The protein N-acetyltransferase of the RimJ/RimL family from Ferrimonas asks a binder to satisfy two kinds of chemistry at once. Part of the site is a stretch of strands and loops where leucines lie among polar side chains. Beside it runs the C-terminal tail, rich in proline, lysine and arginine, so nonpolar surface has to be covered without leaving charges or backbone groups buried and unpaired.

Target sequence: MILDTERLRIRKLTVDDAPFYLTLLNQQSFIDGIHDKGVRTLEEAQDHLRQGPIASYQDHGFGMYHLSLKSNGTPVGIAGLIQRDGLDYPDIGYAITDTYFGLGLATEACEAIMIYGQQALGLGTILGVVSEDNLASRRILDKLGLESQGSIELTPGEELLLYQPKMPSKRPR

Starting sequence of the 64-residue helical minibinder: HLLSDEEQDRILARFRKIFGQYPAQEEFNEILDAAEAAPPKTDEELDALLREEHRLYIEYVRAQ

Predicted complex (target, then binder):
């Protein structure tokens, strides 16, 4: 399960990634932009890896993946595909470590994962969900060729923007 | 036979129902070519056309 981009190596997460995973989930940018998952110890991070991305690989054949720089092996984040209970199709997601913000790495990873999902996994529709005020993520979804189709409520009281692939142009008549 | 705007909308809606997404632009163009060359007479024939064209498109992208 290795996918390479220009700068990134993309692989499945394992429980051995728990120290990195713990650090990433506790970044303020992760908590503010995604969610505080409440994971504070190494053992909790291992459990979250087992129950989240590792279980997802078994259940769906995809999940969130580990991102590292090809040049030196440094972990820089996660990106991948998520099957949520409230959605019929998977959605693309990512989180980059703070020191690597602004280098286009999230876009690079997500573009490759969209292609991988379509070509290797045969996935038809890949969505995006994002809070309305997360402008950075909305711009990435636009770059991926998705467009906002309104709001959805995945949990009571929480509205998110739903992004879907654009409809193709019809032939003029 | 040229497909009307309404016929194209029906194709898009049916494709989305079967596959959960709209086709890519190039895929849609191939679907239109196939339907214009041999217009499906029933929903079952349309579904068969869409499944075959989607299969061919996935094979094409995988070969890239």
């Amino acid at each position: 399960m290795i996918l390479d981009t220009e700068r990134l190596r993309i692989r499945k997460l394992t429980v051995d990634d728990a120290p990195f995973y713990l650090t990433l989930l506790n970044q303020q940018s992760f908590i503010d932009g995604i969610h505080d998952k409440g994971v504070r110890t190494l053992e909790e991070a291992q459990d979250h890896l087992r129950q989240g991305p590792i279980a997802s690989y078994q259940d769906h054949g995809f999940g969130m993946y580990h991102l590292s720089l090809k040049s030196n092996g440094t972990p820089v984040g996660i990106a991948g595909l998520i099957q949520r209970d409230g959605l019929d199709y998977p959605d693309i997601g990512y989180a980059i470590t703070d020191t690597y913000f602004g280098l286009g790495l999230a876009t690079e990873a997500c573009e490759a994962i969209m292609i991988y999902g379509q070509q290797a996994l045969g996935l038809g529709t890949i969505l995006g969900v994002v809070s309305e005020d997360n402008l950075a993520s909305r711009r990435i979804l636009d770059k991926l060729g998705l467009e906002s189709q309104g709001s959805i409520e995945l949990t009571p009281g929480e509205e998110l923007l739903l992004y879907q692939p654009k409809m193709p142009s019809k032939r003029p008549r | 036979h040229l497909l009307s705007d309404e016929e194209q909308d029906r194709i898009l809606a049916r494709f989305r129902k079967i596959f959960g997404q709209y086709p890519a632009q190039e895929e849609f163009n191939e679907i239109l070519d196939a339907a214009e060359a041999a217009p499906p007479k029933t929903d079952e024939e349309l579904d068969a056309l869409l499944r075959e064209e989607h299969r061919l498109y996935i094979e094409y992208v995988r070969a890239q």

All structures and outcomes here are computed predictions, and none has been measured. Each variant makes one replacement in the binder and is compared with the parent sequence, meaning the best design up to that point.

The replacement p.Asp5Glu, in helix 1, is predicted to leave binding about the same. The starting design has no reliably modelled position on the target, and lengthening this acidic side chain by a methylene does not give it one. With no trustworthy contacts to compare, little can be inferred, and the starting design remains the parent sequence.

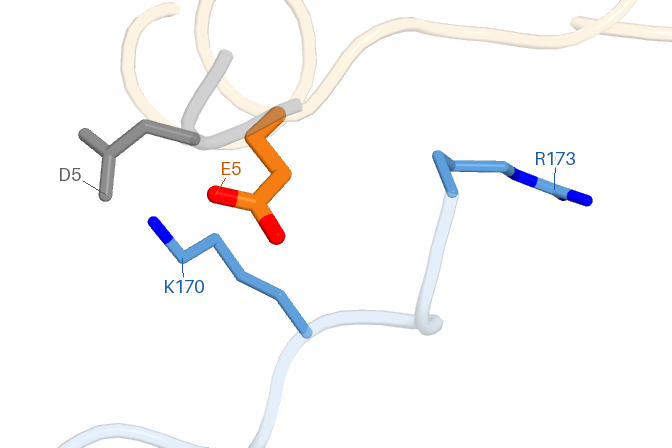
The site of p.Asp5Glu with target Lys170 and Arg173, showing the old side chain in gray, the new one in orange and target residues in blue. Dashes in these pictures mark polar contacts in a single prediction; some don't hold up in repeat predictions, and the text doesn't count them.

With p.Gln21Leu, in the loop after helix 1, the binder is predicted to bind more tightly. Where the glutamine design had no dependable placement, this variant takes a defined one, with Leu21 against target Tyr89 and the strand residues Leu162 and Gln164. A branched hydrocarbon probably suits this patch because it can be buried without the cost of stripping water from an amide. Leu21 is carried forward.

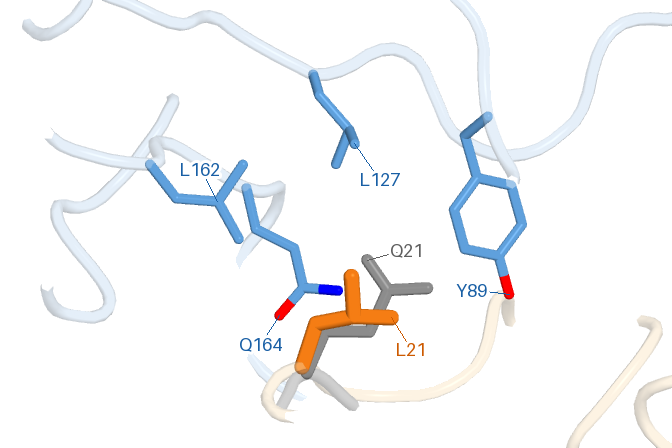
Target Tyr89, Leu127, Leu162 and Gln164 around p.Gln21Leu, with the old binder laid onto the new pose.

In the same loop, p.Pro23Phe is predicted to be severely damaging. Binder Pro23 rests against Pro168 of the target's tail, whereas the phenylalanine variant cannot be placed with confidence. Proline restricts the backbone and offers a compact nonpolar ring, so the replacement may both loosen the loop and crowd the contact. Pro23 stays.

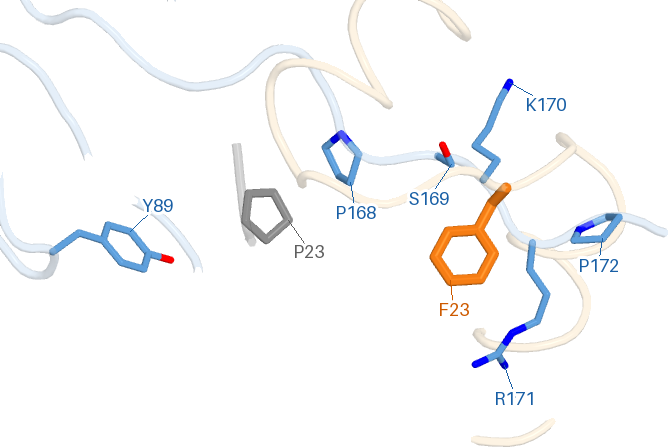
The p.Pro23Phe variant laid onto the parent pose, near target Tyr89 and tail residues Pro168 to Pro172.

Made again with Leu21 present, p.Asp5Glu is predicted to be tolerated, with no real gain or loss. Binder Asp5 now lies against target Lys170 and forms a salt bridge with it, while Glu5 only grazes Lys170 and Arg173. That particular bridge therefore seems dispensable when the side chain remains acidic. The parent sequence keeps aspartate.

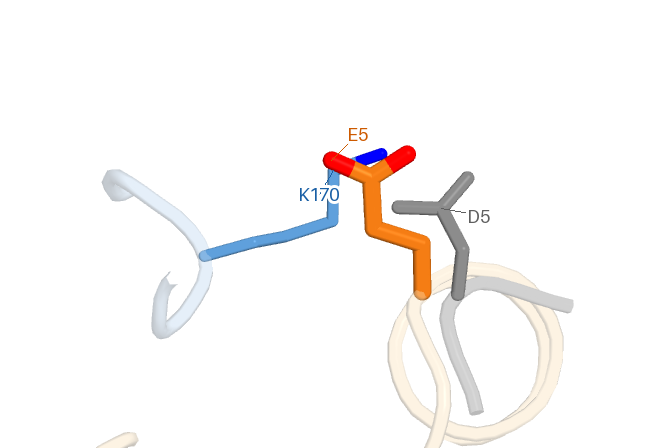
Binder position 5 in p.Asp5Glu, beside target Lys170.

The loop variant p.Tyr22His is predicted to bind more weakly. Binder Tyr22 makes a backbone hydrogen bond to target Gln164 and leans on Met167 and Pro168, but with histidine the complex has no reliable arrangement. Histidine has the same backbone groups, so the likelier cause is its smaller, more polar ring, a poorer cover for methionine and proline. The replacement is dropped.

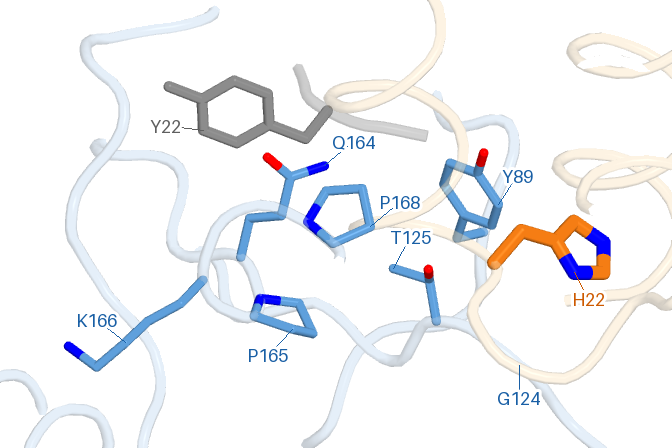
The p.Tyr22His variant overlaid on the parent pose, with target residues including Tyr89, Gln164 and Pro168.

A large loss of binding is predicted for p.Leu12Pro, within helix 1. Binder Leu12 makes nonpolar contact with target Met167 and Pro168, and the proline variant loses its defined placement. Proline lacks the amide hydrogen that a helix needs, so it probably distorts the helix as well as removing the leucine's reach. Leu12 is retained.

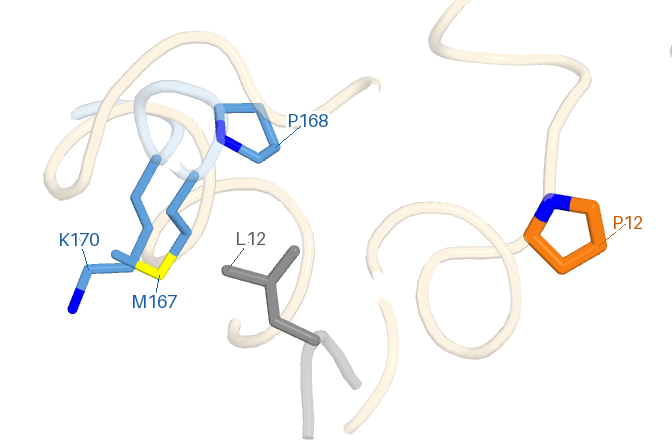
Target Met167, Pro168 and Lys170 beside p.Leu12Pro, with the variant set onto the parent pose.

In helix 2, p.Leu32Gln gives a variant expected to bind much more weakly. Binder Leu32 lies against target Arg171, and no convincing complex emerges with glutamine. Arginine has a hydrocarbon stem and a flat face that a leucine can cover, which may explain why a polar substitute serves poorly even beside a charged residue. An effect on the binder's own fold is also possible. The leucine stays.

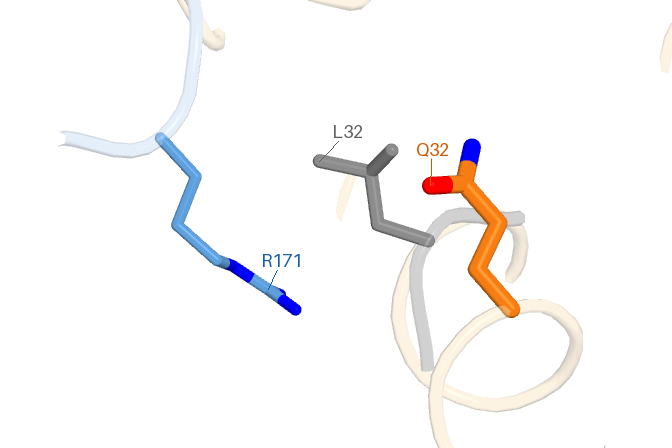
The p.Leu32Gln variant superposed on the parent pose, next to target Arg171.

Back in the loop, p.Pro23Asp is predicted to be highly damaging. The contact between binder Pro23 and target Pro168 again gives way to an uncertain placement, even though aspartate complements the tail's overall charge. Since a large aromatic and a small acid both fare badly, the important features are probably proline's own shape and backbone constraint. The parent sequence is unchanged.

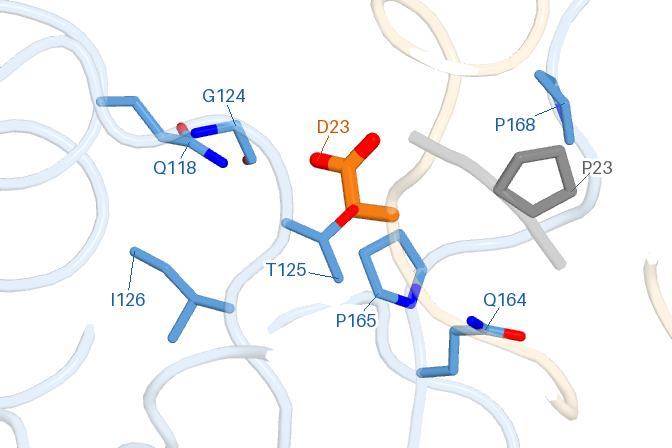
The p.Pro23Asp variant laid onto the parent pose, among target residues including Gly124, Thr125, Gln164 and Pro168.

The replacement p.Ile18Leu, in helix 1, is predicted to be neutral. Neither isomer keeps a consistent contact with the target, and their similar size and hydrophobicity presumably preserve whatever role the position has within the binder. Ile18 remains.

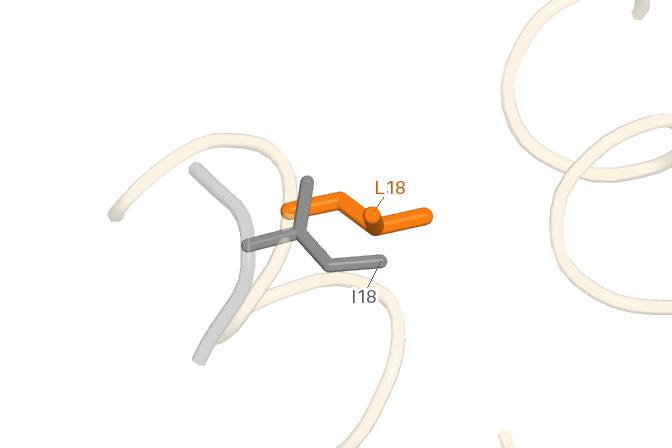
The site of p.Ile18Leu, with no target residue close enough to be drawn.

Weaker binding is predicted for p.Asp5Ala, near the start of helix 1. Alanine cannot reproduce the salt bridge from binder Asp5 to target Lys170, and the variant has no secure position on the target. Taken with the tolerated glutamate, this suggests that negative charge near the basic tail matters more than the exact geometry of the ion pair. Asp5 is kept.

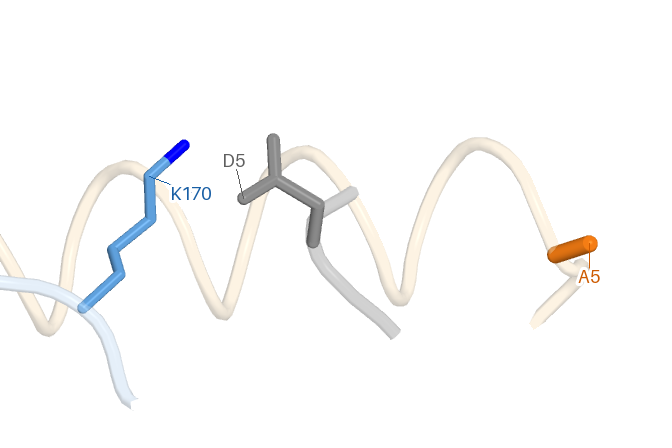
Target Lys170 beside p.Asp5Ala, with the variant overlaid on the parent pose.

At the binder's C-terminus, p.Gln64Trp is predicted to be damaging. Gln64 only brushes target Leu121 and Gly122, yet the tryptophan variant cannot be positioned reliably. So light a contact does not explain the loss, and the replacement is set aside.

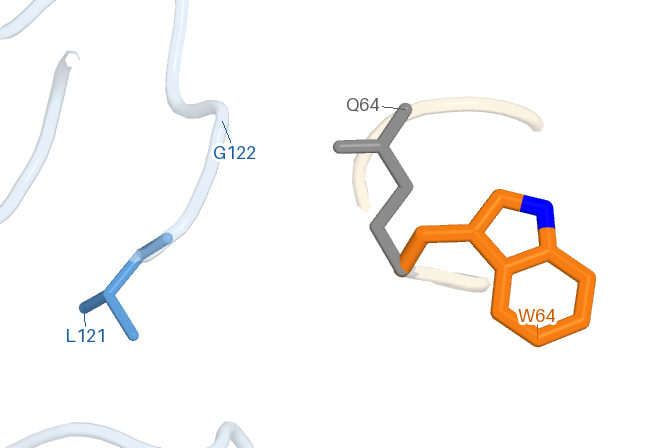
The p.Gln64Trp variant set onto the parent pose, near target Leu121 and Gly122.

The helix 1 replacement p.Arg16Lys is predicted to be advantageous. Binder Arg16 forms a hydrogen bond with Gln149 on a target strand, whereas Lys16 simply lies against that residue. Elsewhere, binder Leu3 gains a backbone hydrogen bond to target Arg173. Lysine keeps the positive charge with a smaller end group and may let the helix settle a little differently, although the contacts do not establish the cause. Lys16 joins Leu21 in the parent sequence.

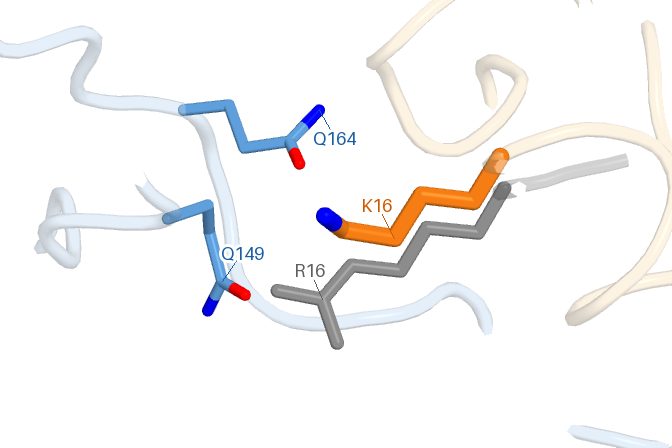
Binder position 16 in p.Arg16Lys, with target Gln149 and Gln164.

With p.Tyr22Trp in the loop, the binder is predicted to bind far more tightly. Its partners do not change: both residues make the backbone hydrogen bond to target Gln164 and press against Gln164, Met167 and Pro168. The larger indole plausibly covers that same surface more completely, a reading consistent with the loss on moving to the smaller histidine. Trp22 is carried forward with Lys16 and Leu21.

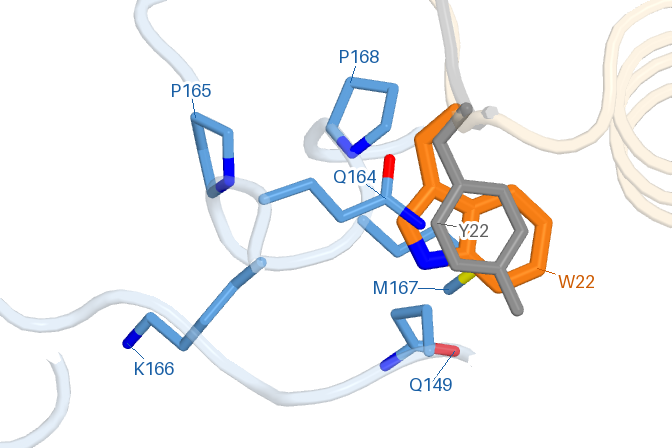
The site of p.Tyr22Trp, with target Gln149 and the stretch from Gln164 to Pro168.

Near the binder's N-terminus, p.Leu2Phe makes little difference to predicted binding. Leu2 has no lasting contact with the target, while Phe2 settles against target Arg173. Aromatic rings often pair well with arginine, but a contact between two probably mobile chain ends may bring little net benefit. The parent sequence retains Leu2.

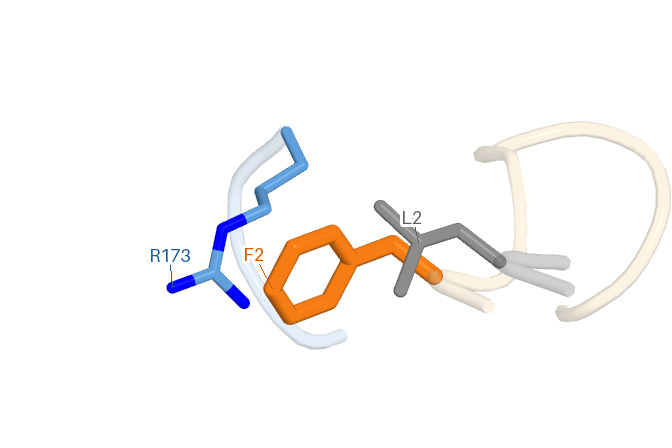
Binder position 2 in p.Leu2Phe, alongside target Arg173.

The nearby replacement p.Ser4Thr is predicted to be tolerated, without improving on the parent sequence. Binder Ser4, just ahead of helix 1, has a glancing contact with target Arg173 that threonine does not maintain. Both are small hydroxyl residues, and the lost contact appears to count for little. Ser4 stays.

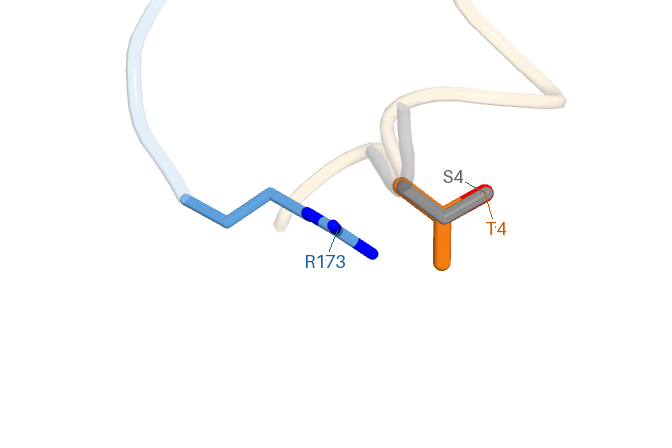
The site of p.Ser4Thr, shown with target Arg173.

Between those positions, p.Leu3Gly is predicted to weaken binding. In the current parent sequence, binder Leu3 only skims target Arg173, and glycine makes no persistent contact. The variant also loses the salt bridge between binder Glu36 and target Arg171. Removing the side chain and freeing the backbone may thus disturb how other parts of the binder hold the tail. Leu3 is kept.

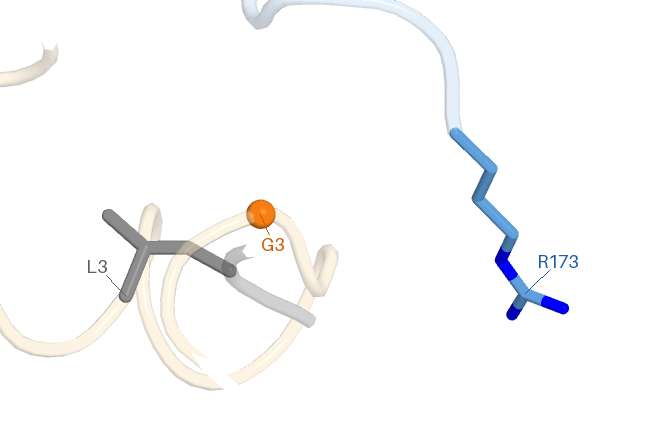
Target Arg173 and the binder's N-terminal loop at p.Leu3Gly.

The loop variant p.Leu21Phe is predicted to bind far more weakly. Binder Leu21 nestles among target Tyr89, Leu127, Leu162 and Gln164, but Phe21 reaches only Tyr89. The hydrogen bond from binder Arg62 to the backbone of target Asp88 also disappears. The rigid, flat ring probably cannot fit where leucine does and shifts the neighbouring interface, so hydrophobicity alone seems insufficient here. Leu21 remains.

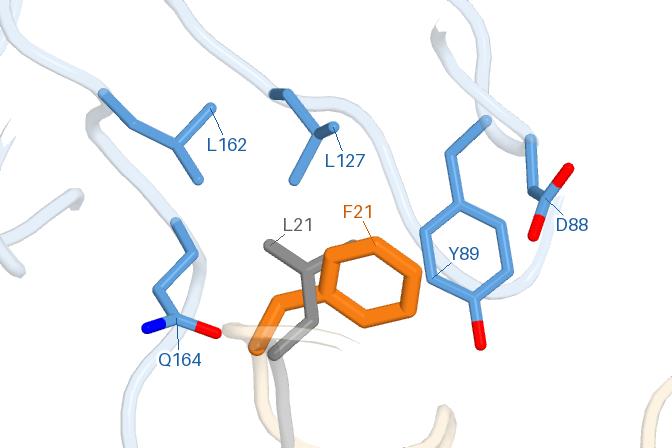
The site of p.Leu21Phe, with target Asp88, Tyr89, Leu127, Leu162 and Gln164.

At the adjacent position, p.Trp22Phe is predicted to be strongly damaging. Phenylalanine preserves the backbone hydrogen bond to target Gln164 and the contacts with Met167 and Pro168, but loses the packing against Gln164 that tryptophan provides. Together with the histidine and tyrosine results, this suggests that a broad ring is best able to span the target's strand and tail. Trp22 is retained.

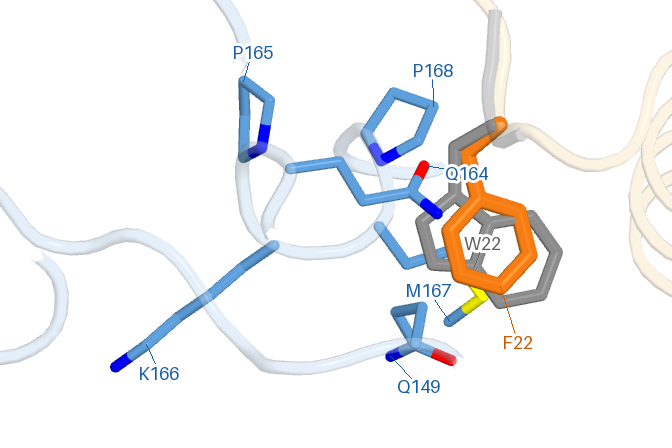
Binder position 22 in p.Trp22Phe, with target Gln149 and residues Gln164 to Pro168.

The best design overall combines p.Gln21Leu, p.Arg16Lys and p.Tyr22Trp. It is predicted to bind far more tightly than the starting design, and its interface is modelled with confidence.

Final sequence: HLLSDEEQDRILARFKKIFGLWPAQEEFNEILDAAEAAPPKTDEELDALLREEHRLYIEYVRAQ

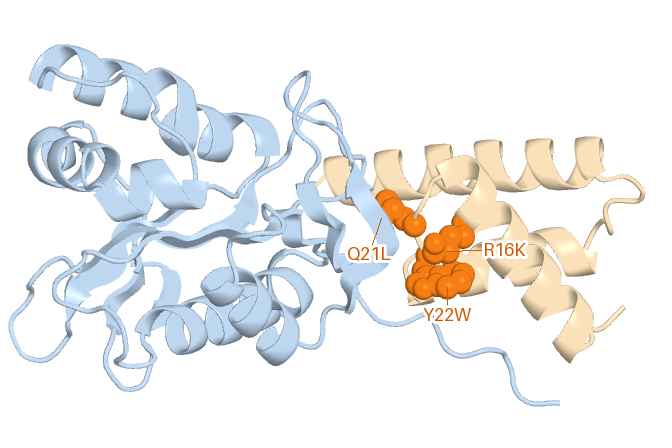
The whole final complex, with the target in pale blue, the binder in pale orange and the side chains that differ from the start as orange spheres.

The predictions favor a binder centred on a closely fitted nonpolar loop. Position 21 wants a branched aliphatic side chain for target Tyr89, Leu127, Leu162 and Gln164. Position 22 wants tryptophan across Gln164, Met167 and Pro168, and position 23 wants proline against Pro168. Around that loop, they favor binder Leu12 and Leu32 along the target's tail, lysine over arginine at position 16, an acid at position 5, and leucine over glycine at position 3.

Other contacts support the modelled interface, although no variant tests them directly. Binder Asp9 pairs with target Lys170, and binder Asp33 and Glu36 with target Arg171, while binder Gln8 and Gln25 hydrogen-bond to the tail's backbone and Phe28 lies against it. From helix 3, binder His54, Tyr57, Ile58 and Arg62 engage the target loop bearing Asp88 and Tyr89.

The predictions argue against glutamine or phenylalanine at binder position 21, smaller rings at 22, replacing Pro23, proline within helix 1, glutamine at 32, an uncharged position 5 and tryptophan at 64. Conservative replacements at positions 2, 4 and 18 offer little. What they favor is a snug fit at positions 21 to 23, backed by leucines and acidic side chains along the target's basic tail.